Designing a minibinder against a WXG100 family protein

The binder covers a mostly helical surface of its target, a WXG100 family type VII secretion protein from Streptosporangiaceae, where hydrophobic side chains lie alongside charged and polar ones. All structures and effects described here come from a prediction model, and real binding may differ.

Target sequence: MPKSIILDFDDVLEVSQRLDSAKEHIVPMLTELQNRIHAMCGESFVFPESSVATQETYDKFNTGLTSAMEGISGFASMFRDVLNSMQEMDRNLAGELRKNG

Starting binder, 94 residues: SSKKKKVREEIVDTIVETLLELIPESEEEREKMLKKVKSMSPEQKELLLSILESIYDIFDALIEEFPEFRERVEKTKERVKKFREEVEKAAAEA

Folding the sequences together gives this model.
Amino acid sequence: MPKSIILDFDDVLEVSQRLDSAKEHIVPMLTELQNRIHAMCGESFVFPESSVATQETYDKFNTGLTSAMEGISGFASMFRDVLNSMQEMDRNLAGELRKNG
Amino acid sequence: SSKKKKVREEIVDTIVETLLELIPESEEEREKMLKKVKSMSPEQKELLLSILESIYDIFDALIEEFPEFRERVEKTKERVKKFREEVEKAAAEA
């Protein structure tokens, strides 16, 4: 598999498009899942055998799911910004490596 | 390159690890959760099963969007499927 600058650019574009596709496809599914879990554990249902450990698990899951949703959106945007910066760097200079890192 | 793959791997790992928090890892945790299922209302049982189905479907979407990580995701998908089947059985026995 060649790794010329031209191939790297095409690979970068393909990855960026896949991250946008993943965001549009997966983030709504994660949001709906979070809504279903909230309905099960939150205001709509009270488990007869709930415990502190069970509540901690749900809190940890809600935090993790929120981070995952934000992570997908954030990674897609940041990855696109990094790839754009790399493309500009390849065209002009090798010295300017960072925008945000 | 490896940096592009690392970013995609982190996205997949974050989602998989987050969703696995709902799936019991040990036999003891599984049995405890299955006992709770038997005491759930029909509405609660259906909601739990829909949650497990949603997790399975998200793993399928991950494989579709990130096929290079299929092997990793397939293992966890099979754990979810197996647990969902156990929940269905426990729900029917109540």
């Amino acid at each position: 598999m060649p790794k010329s600058i031209i191939l790297d650019f095409d690979d970068v574009l393909e990855v960026s498009q896949r991250l946008d596709s993943a965001k549009e496809h997966i983030v709504p599914m994660l949001t709906e899942l979070q809504n279903r879990i909230h309905a099960m554990c939150g205001e709509s249902f009270v488990f007869p055998e709930s415990s502190v450990a069970t509540q901690e698990t749900y809190d940890k899951f809600n935090t993790g799911l929120t981070s995952a949703m934000e992570g997908i959106s954030g990674f897609a945007s940041m990855f696109r910004d990094v790839l754009n910066s790399m493309q500009e760097m390849d065209r002009n200079l090798a010295g300017e490596l960072r925008k945000n890192g | 390159s490896s940096k592009k793959k690392k970013v995609r791997e982190e996205i997949v790992d974050t989602i998989v690890e987050t969703l696995l928090e709902l799936i019991p890892e040990s036999e003891e945790e599984r049995e405890k959760m299955l006992k709770k299922v038997k005491s759930m209302s029909p509405e609660q049982k259906e909601l739990l099963l829909s949650i497990l189905e949603s997790i399975y479907d998200i793993f399928d979407a991950l494989i579709e969007e990130f096929p290079e990580f299929r092997e990793r995701v397939e293992k966890t998908k099979e754990r979810v499927k197996k647990f969902r089947e156990e929940v269905e059985k426990a729900a029917a026995e109540a």

At the start, the binder's helix 3 lays L47, I51, I55 and I58 along the target's stretch from M29 to M40. Binder E65 and the loop after it meet target R18 to H25, while helix 1 reaches target D11, V15 and F61. Each mutant is made from the best design so far and compared with it. Changes always refer to binder residues.

Mutant 1. T14→S trims a helix 1 residue that has no steady contact with the target. The change is predicted to improve binding. The serine only grazes target F75 and M78, but the binder shifts, bringing its M40 against the target's M40 and moving its Q44 off target F45. The benefit may come from this repositioning. S14 is carried forward.

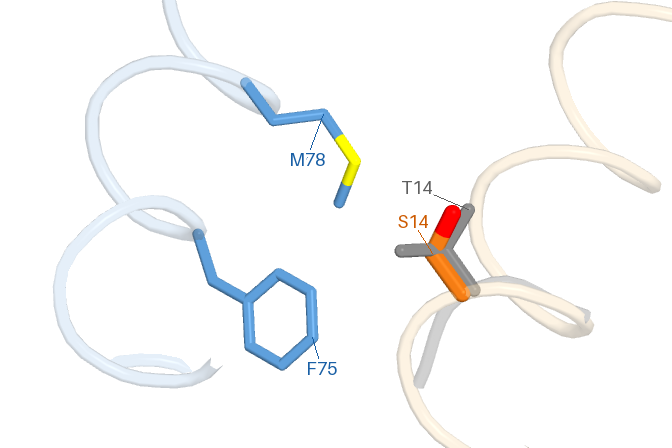
T14→S near target F75 and M78 in superimposed designs, with the old side chain gray, the new one orange and target residues blue. Only one of the repeated predictions is pictured each time, with dashes for its possible hydrogen bonds; only those that persist from model to model count as bonds in the text.

Mutant 2. V7→K/I11→V alters helix 1, where V7 touches target V82 and I11 rests on target M78, F79 and V82. Computed binding goes down. K7 now lies against target F75 and M78, and V11 reaches only F75. Either a charge on this greasy patch or a shorter side chain at 11 could be responsible.

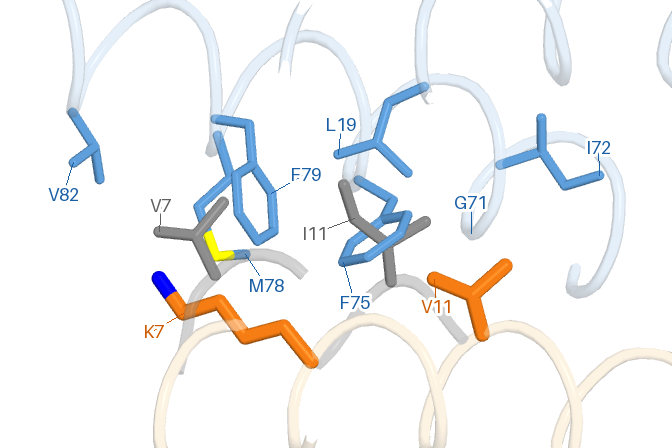
V7→K/I11→V with target F75, M78, F79 and V82.

Mutant 3. I11→T changes the same isoleucine alone, putting a small polar residue where it meets target M78, F79 and V82. The predicted effect is negative. The binder shifts, T11 touches target I72 instead, and the contact between the two M40 residues is lost. Together with the valine result, this suggests that position 11 needs a sizeable hydrophobic side chain.

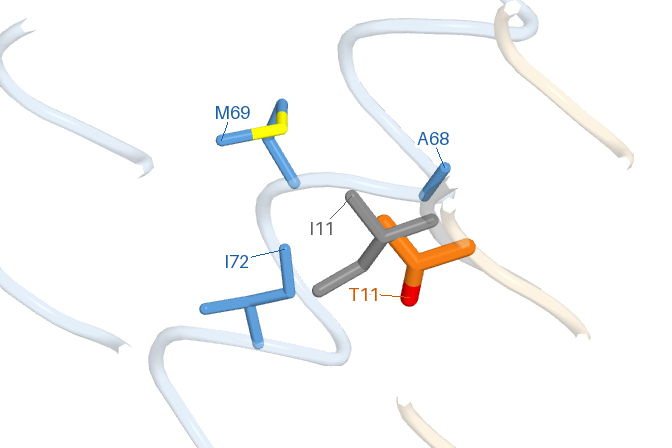
I11→T near target A68, M69 and I72, with the designs superimposed.

Mutant 4. S50→Q/S54→Y enlarges two helix 3 serines that hydrogen-bond with target R36, S50 through a backbone interaction. S54 also touches target L33. The pair is expected to reduce affinity. Q50 still bonds with R36, while Y54 leans on target E32, L33 and R36 without the serine's hydrogen bond. Binder A61 loses target M29, so the added bulk may disturb the helix's fit.

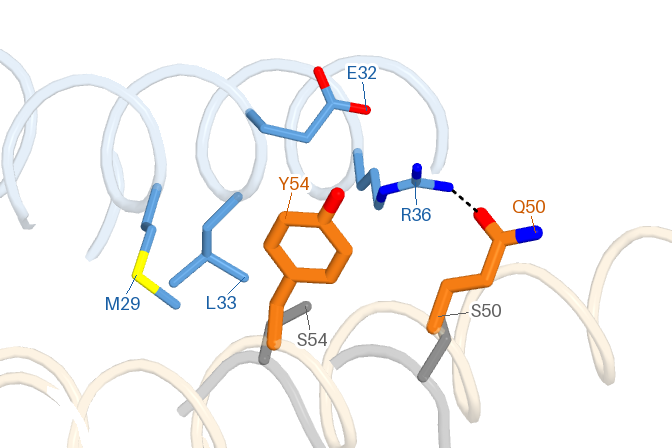
S50→Q/S54→Y with target M29, E32, L33 and R36.

Mutant 5. E65→M replaces a helix 3 glutamate that hydrogen-bonds with target S21 and H25 and lies against A22 and I26. This is predicted to be strongly deleterious. The model cannot place the binder with confidence, so new contacts cannot be read. Methionine has similar reach but no carboxylate, which points to the hydrogen bonds as an anchor.

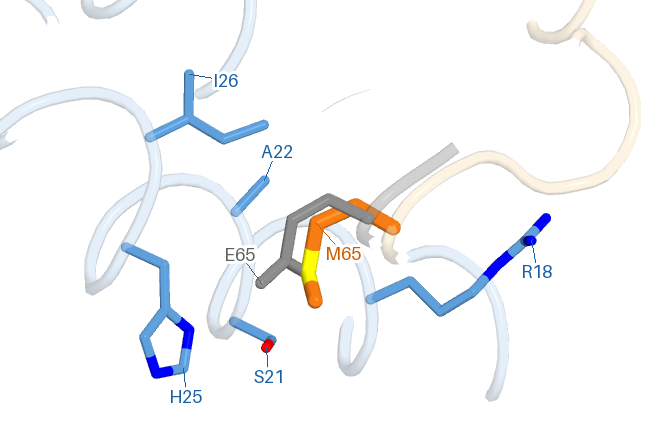
E65→M with target S21, A22, H25 and I26.

Mutant 6. S54→E/E65→F alters the serine beside target L33 and R36 and the glutamate bonded to target S21 and H25. Together they are predicted to impair binding. E54 forms a salt bridge with R36, and F65 covers S21, A22 and H25 without hydrogen bonds. Losing those bonds plausibly outweighs the new bridge, though either change could contribute.

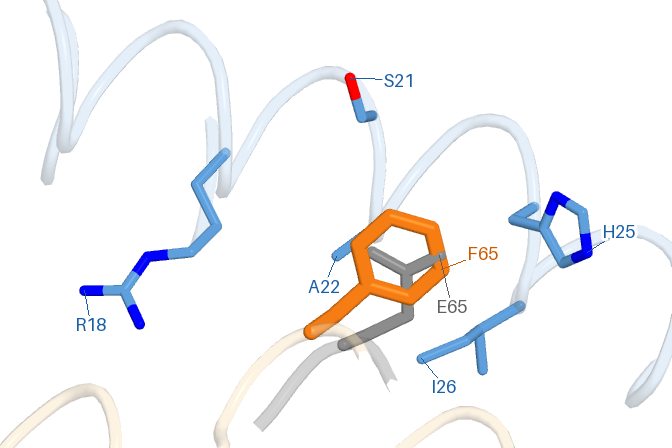
E65→F with target S21, A22, H25 and I26.

Mutant 7. K4→I removes a charge from the beginning of helix 1, where the lysine touches target V15 and M86. The change is predicted to be neutral. Isoleucine keeps the V15 contact, suggesting that either hydrocarbon chain can serve at this edge. The best design so far retains K4.

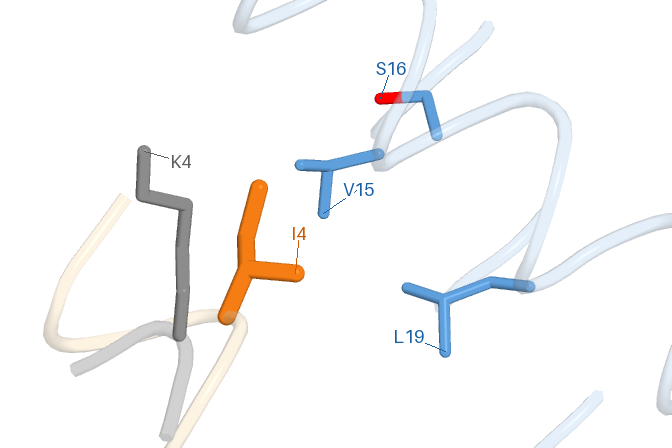
K4→I near target V15, S16 and L19, with the designs superimposed.

Mutant 8. S54→F/A61→F puts rings on helix 3, where S54 meets target L33 and R36 and A61 meets target H25 and M29. Computed binding goes down sharply. No reliable arrangement of the complex emerges. Rigid rings in place of small side chains may hold the helix away from the target, but their effects cannot be separated.

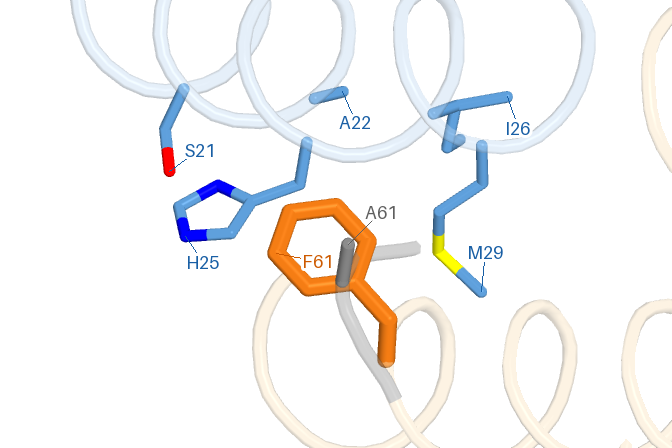
A61→F with target H25, I26 and M29.

Mutant 9. A61→E/L62→R charges neighboring helix 3 positions, which touch target H25 and M29 (from A61) and target I26 (from L62). The predicted effect is strongly negative, and the binder's placement becomes uncertain. Burying charges against methionine and isoleucine would cost them their water with little in return, a likely explanation.

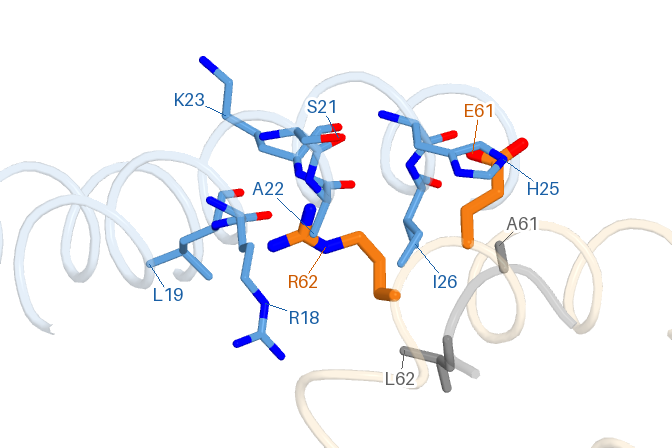
A61→E/L62→R near target A22, H25 and I26, with the designs superimposed.

Mutant 10. I15→R/T18→L changes the middle of helix 1, where I15 sits against target L30, F75 and F79 and T18 against target G71 and F75. This is expected to reduce affinity greatly. The model finds no convincing docked position. Arginine seems poorly suited to such nonpolar neighbors, although the larger leucine may also interfere.

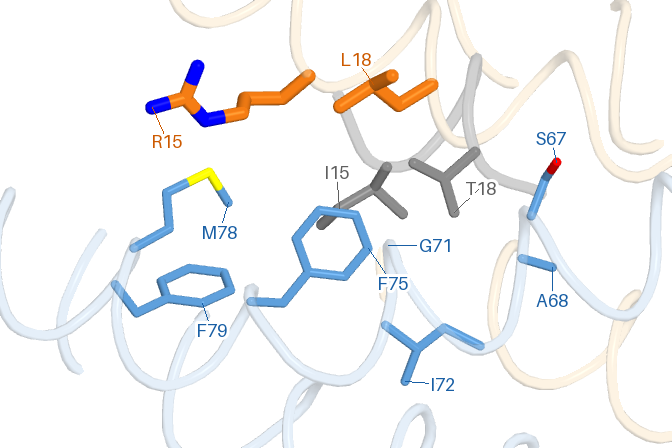
I15→R/T18→L near target G71, F75 and F79, with the designs superimposed.

Mutant 11. Q44→L/S50→G alters two helix 3 residues, which touch target M40 and R36 respectively. Computed binding stays about level. L44 keeps the M40 contact and G50 scarcely reaches R36. The binder shifts, adding a salt bridge from its E21 to target K60 and a contact from its L22 to target F47. These gains may offset the loss, or S50 may matter little. Neither change is kept.

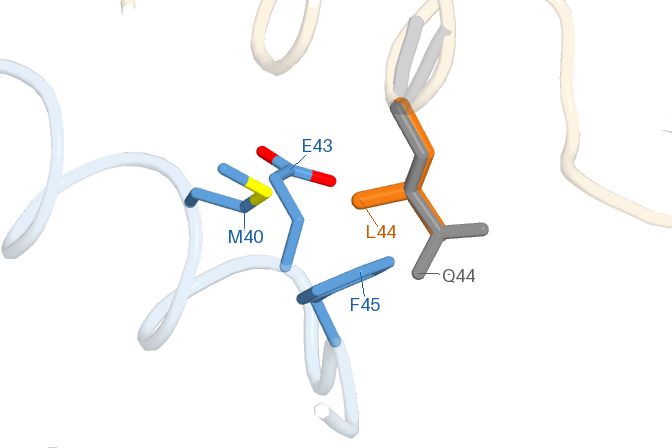
Q44→L near target M40, E43 and F45, with the designs superimposed.

Mutant 12. E65→D/E68→I shortens the glutamate bonded to target S21 and H25 and replaces a loop glutamate paired with target R18. The combination is predicted to impair binding severely. In the shifted complex, D65 touches target A22 and I26 but makes no hydrogen bonds, and I68 has no lasting contact. Aspartate keeps the charge yet apparently lacks the reach, and the lost salt bridge may add to the cost.

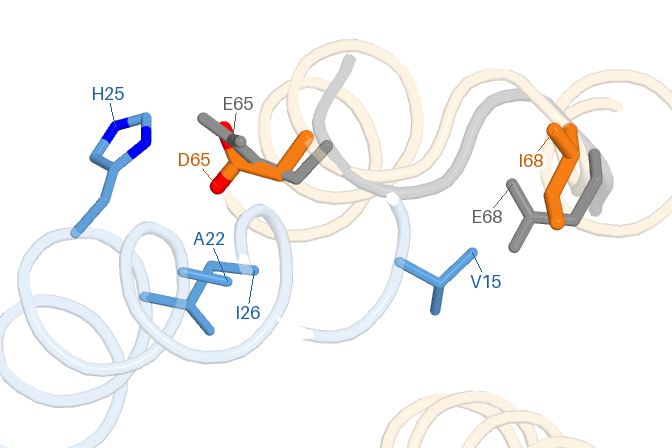
E65→D/E68→I near target V15, A22, H25 and I26, with the designs superimposed.

Mutant 13. R8→N/P67→V replaces a helix 1 arginine lying close to the like-charged target R18 and a loop proline that brushes that same residue. The pair is predicted to be highly deleterious. No trustworthy placement is found, and the old contacts do not explain why. Proline restricts the backbone, so its loss might loosen the loop.

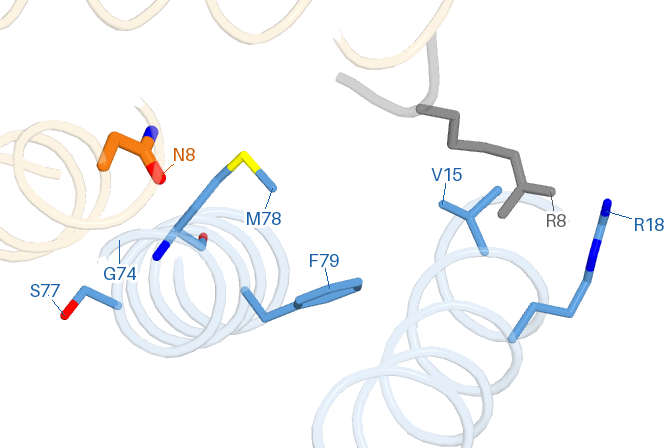
R8→N near target V15 and R18, with the designs superimposed.

Mutant 14. L47→E puts an acid on helix 3 where leucine rests on target A39 and M40. Computed binding goes down. The binder shifts, and E47 forms a salt bridge with target R36 and keeps M40 but leaves A39. An exposed ion pair probably does not repay the lost hydrophobic packing.

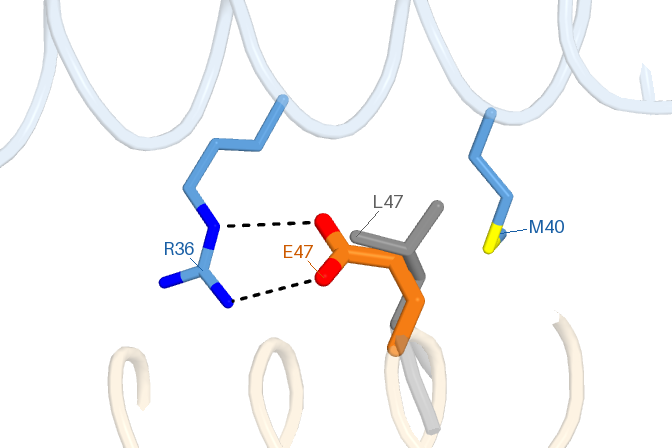
L47→E with target R36 and M40, with the designs superimposed.

Mutant 15. E43→A truncates a helix 3 residue with no persistent target contact. The predicted effect is negligible. Alanine makes no steady contact either, as fits a position outside the interface, and the change is not adopted.

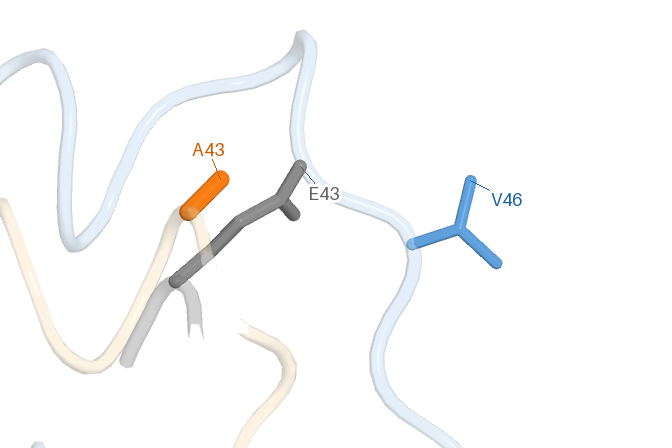
E43→A with target V46.

Mutant 16. R8→F/A61→L replaces the arginine near target R18 and the alanine touching target H25 and M29. The pair is expected to enhance affinity. F8 settles against target V15, R18 and L19, and L61 against target M29. Binder K4 and E21 gain salt bridges to target E14 and K60 respectively, although binder L62 leaves target I26. Phenylalanine plausibly turns repulsion into packing, and leucine may fit at 61 because it is uncharged and more flexible than a ring. Neither is tested alone, and both are carried forward.

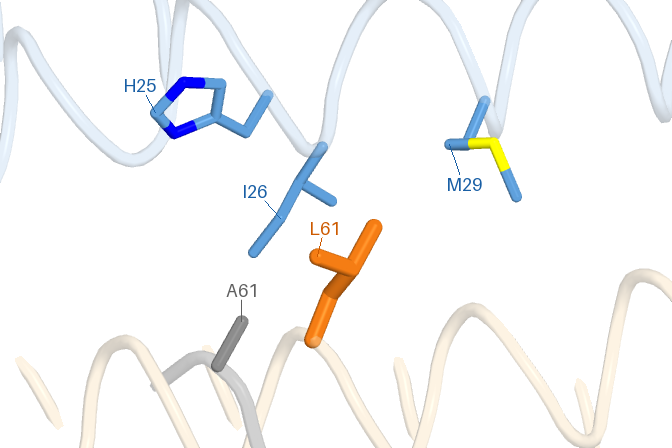
A61→L with target H25, I26 and M29.

Mutant 17. F66→Y/E68→K alters the loop, where F66 touches target A22 and E68 pairs with target R18 while lying near target E14. Computed binding goes down steeply. Y66 hydrogen-bonds to the backbone of R18, and K68 pairs with E14 but brings a like charge to R18. Binder K4 loses its salt bridges to target D11 and E14. The charge reversal may upset this network, though the added hydroxyl could also matter.

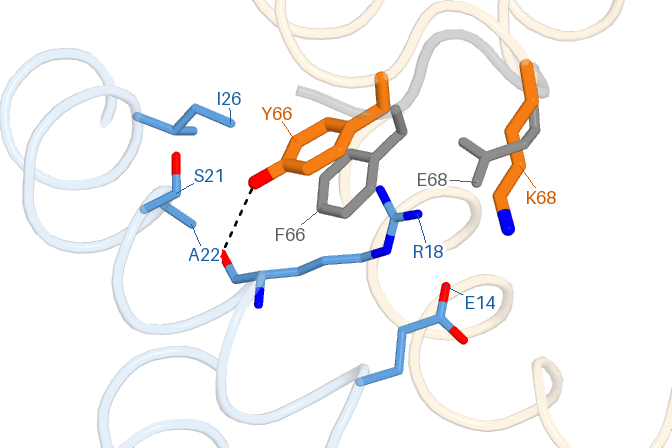
F66→Y/E68→K near target E14, R18 and A22, with the designs superimposed.

Mutant 18. K3→Y/T18→F adds rings to helix 1, where K3 grazes target L7 and T18 now sits against target F61, G64 and L65. The changes are predicted to be deleterious. Y3 reaches target F79, but F18 retains only G64, and binder L48 loses target M40. Position 18 may have little room, consistent with the earlier leucine, though neither change there is isolated.

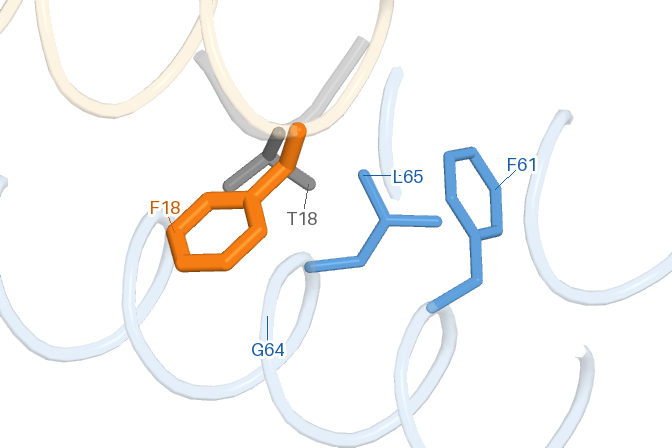
T18→F with target F61, G64 and L65.

Mutant 19. L19→Y/K36→I changes a helix 1 leucine resting on target F61 and a helix 2 lysine that skims target F47, E49 and T54. The predicted effect is strongly negative. Y19 lodges among target L30, L33, A68, I72 and F75, and I36 meets target F47, T54, T57 and Y58. The binder shifts, however, pulling its V7 off target F75 and F79 and its I11 off target I72. The new packing seems to come at the expense of helix 1's fit.

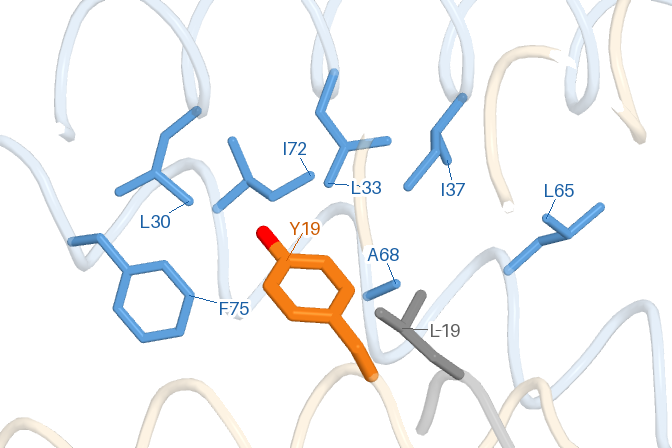
L19→Y near target L30, L33, I72 and F75, with the designs superimposed.

The best design overall is mutant 16, which carries R8→F/T14→S/A61→L. Its interface is modelled with confidence, and its predicted binding is far better than that of the starting design.

Final binder: SSKKKKVFEEIVDSIVETLLELIPESEEEREKMLKKVKSMSPEQKELLLSILESIYDIFDLLIEEFPEFRERVEKTKERVKKFREEVEKAAAEA

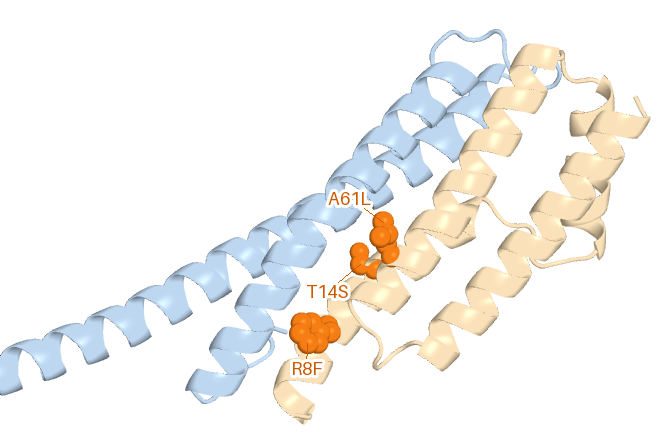
The final complex, with the target pale blue, the binder pale orange and side chains that differ from the start as orange spheres.

The predictions favor a binder with two hydrophobic helical faces. On helix 3, L47, L48, I51, I55, I58 and L61 cover the target from M29 to M40. On helix 1, V7, I11 and I15 meet target L30, I72, F75 and F79, while T18 and L19 rest on target F61. The evidence is clearest for a sizeable nonpolar residue at binder 11 and leucine over an acid at 47, and several of the other contacts are untested. Serine is favored at 14, and F8 and L61 are favored as a pair.

At the polar edge, the predictions favor glutamate at binder 65, long enough to hydrogen-bond with target S21 and H25. Keeping binder E68 paired with target R18 also looks useful, although it is only changed alongside other residues. Binder positions 4, 43, 44 and 50 appear more tolerant. The predictions argue against charges on the hydrophobic faces and, less certainly, against aromatic rings at binder 18, 19, 54 and 61. Added contacts are not enough to improve computed binding when they disturb the fit elsewhere.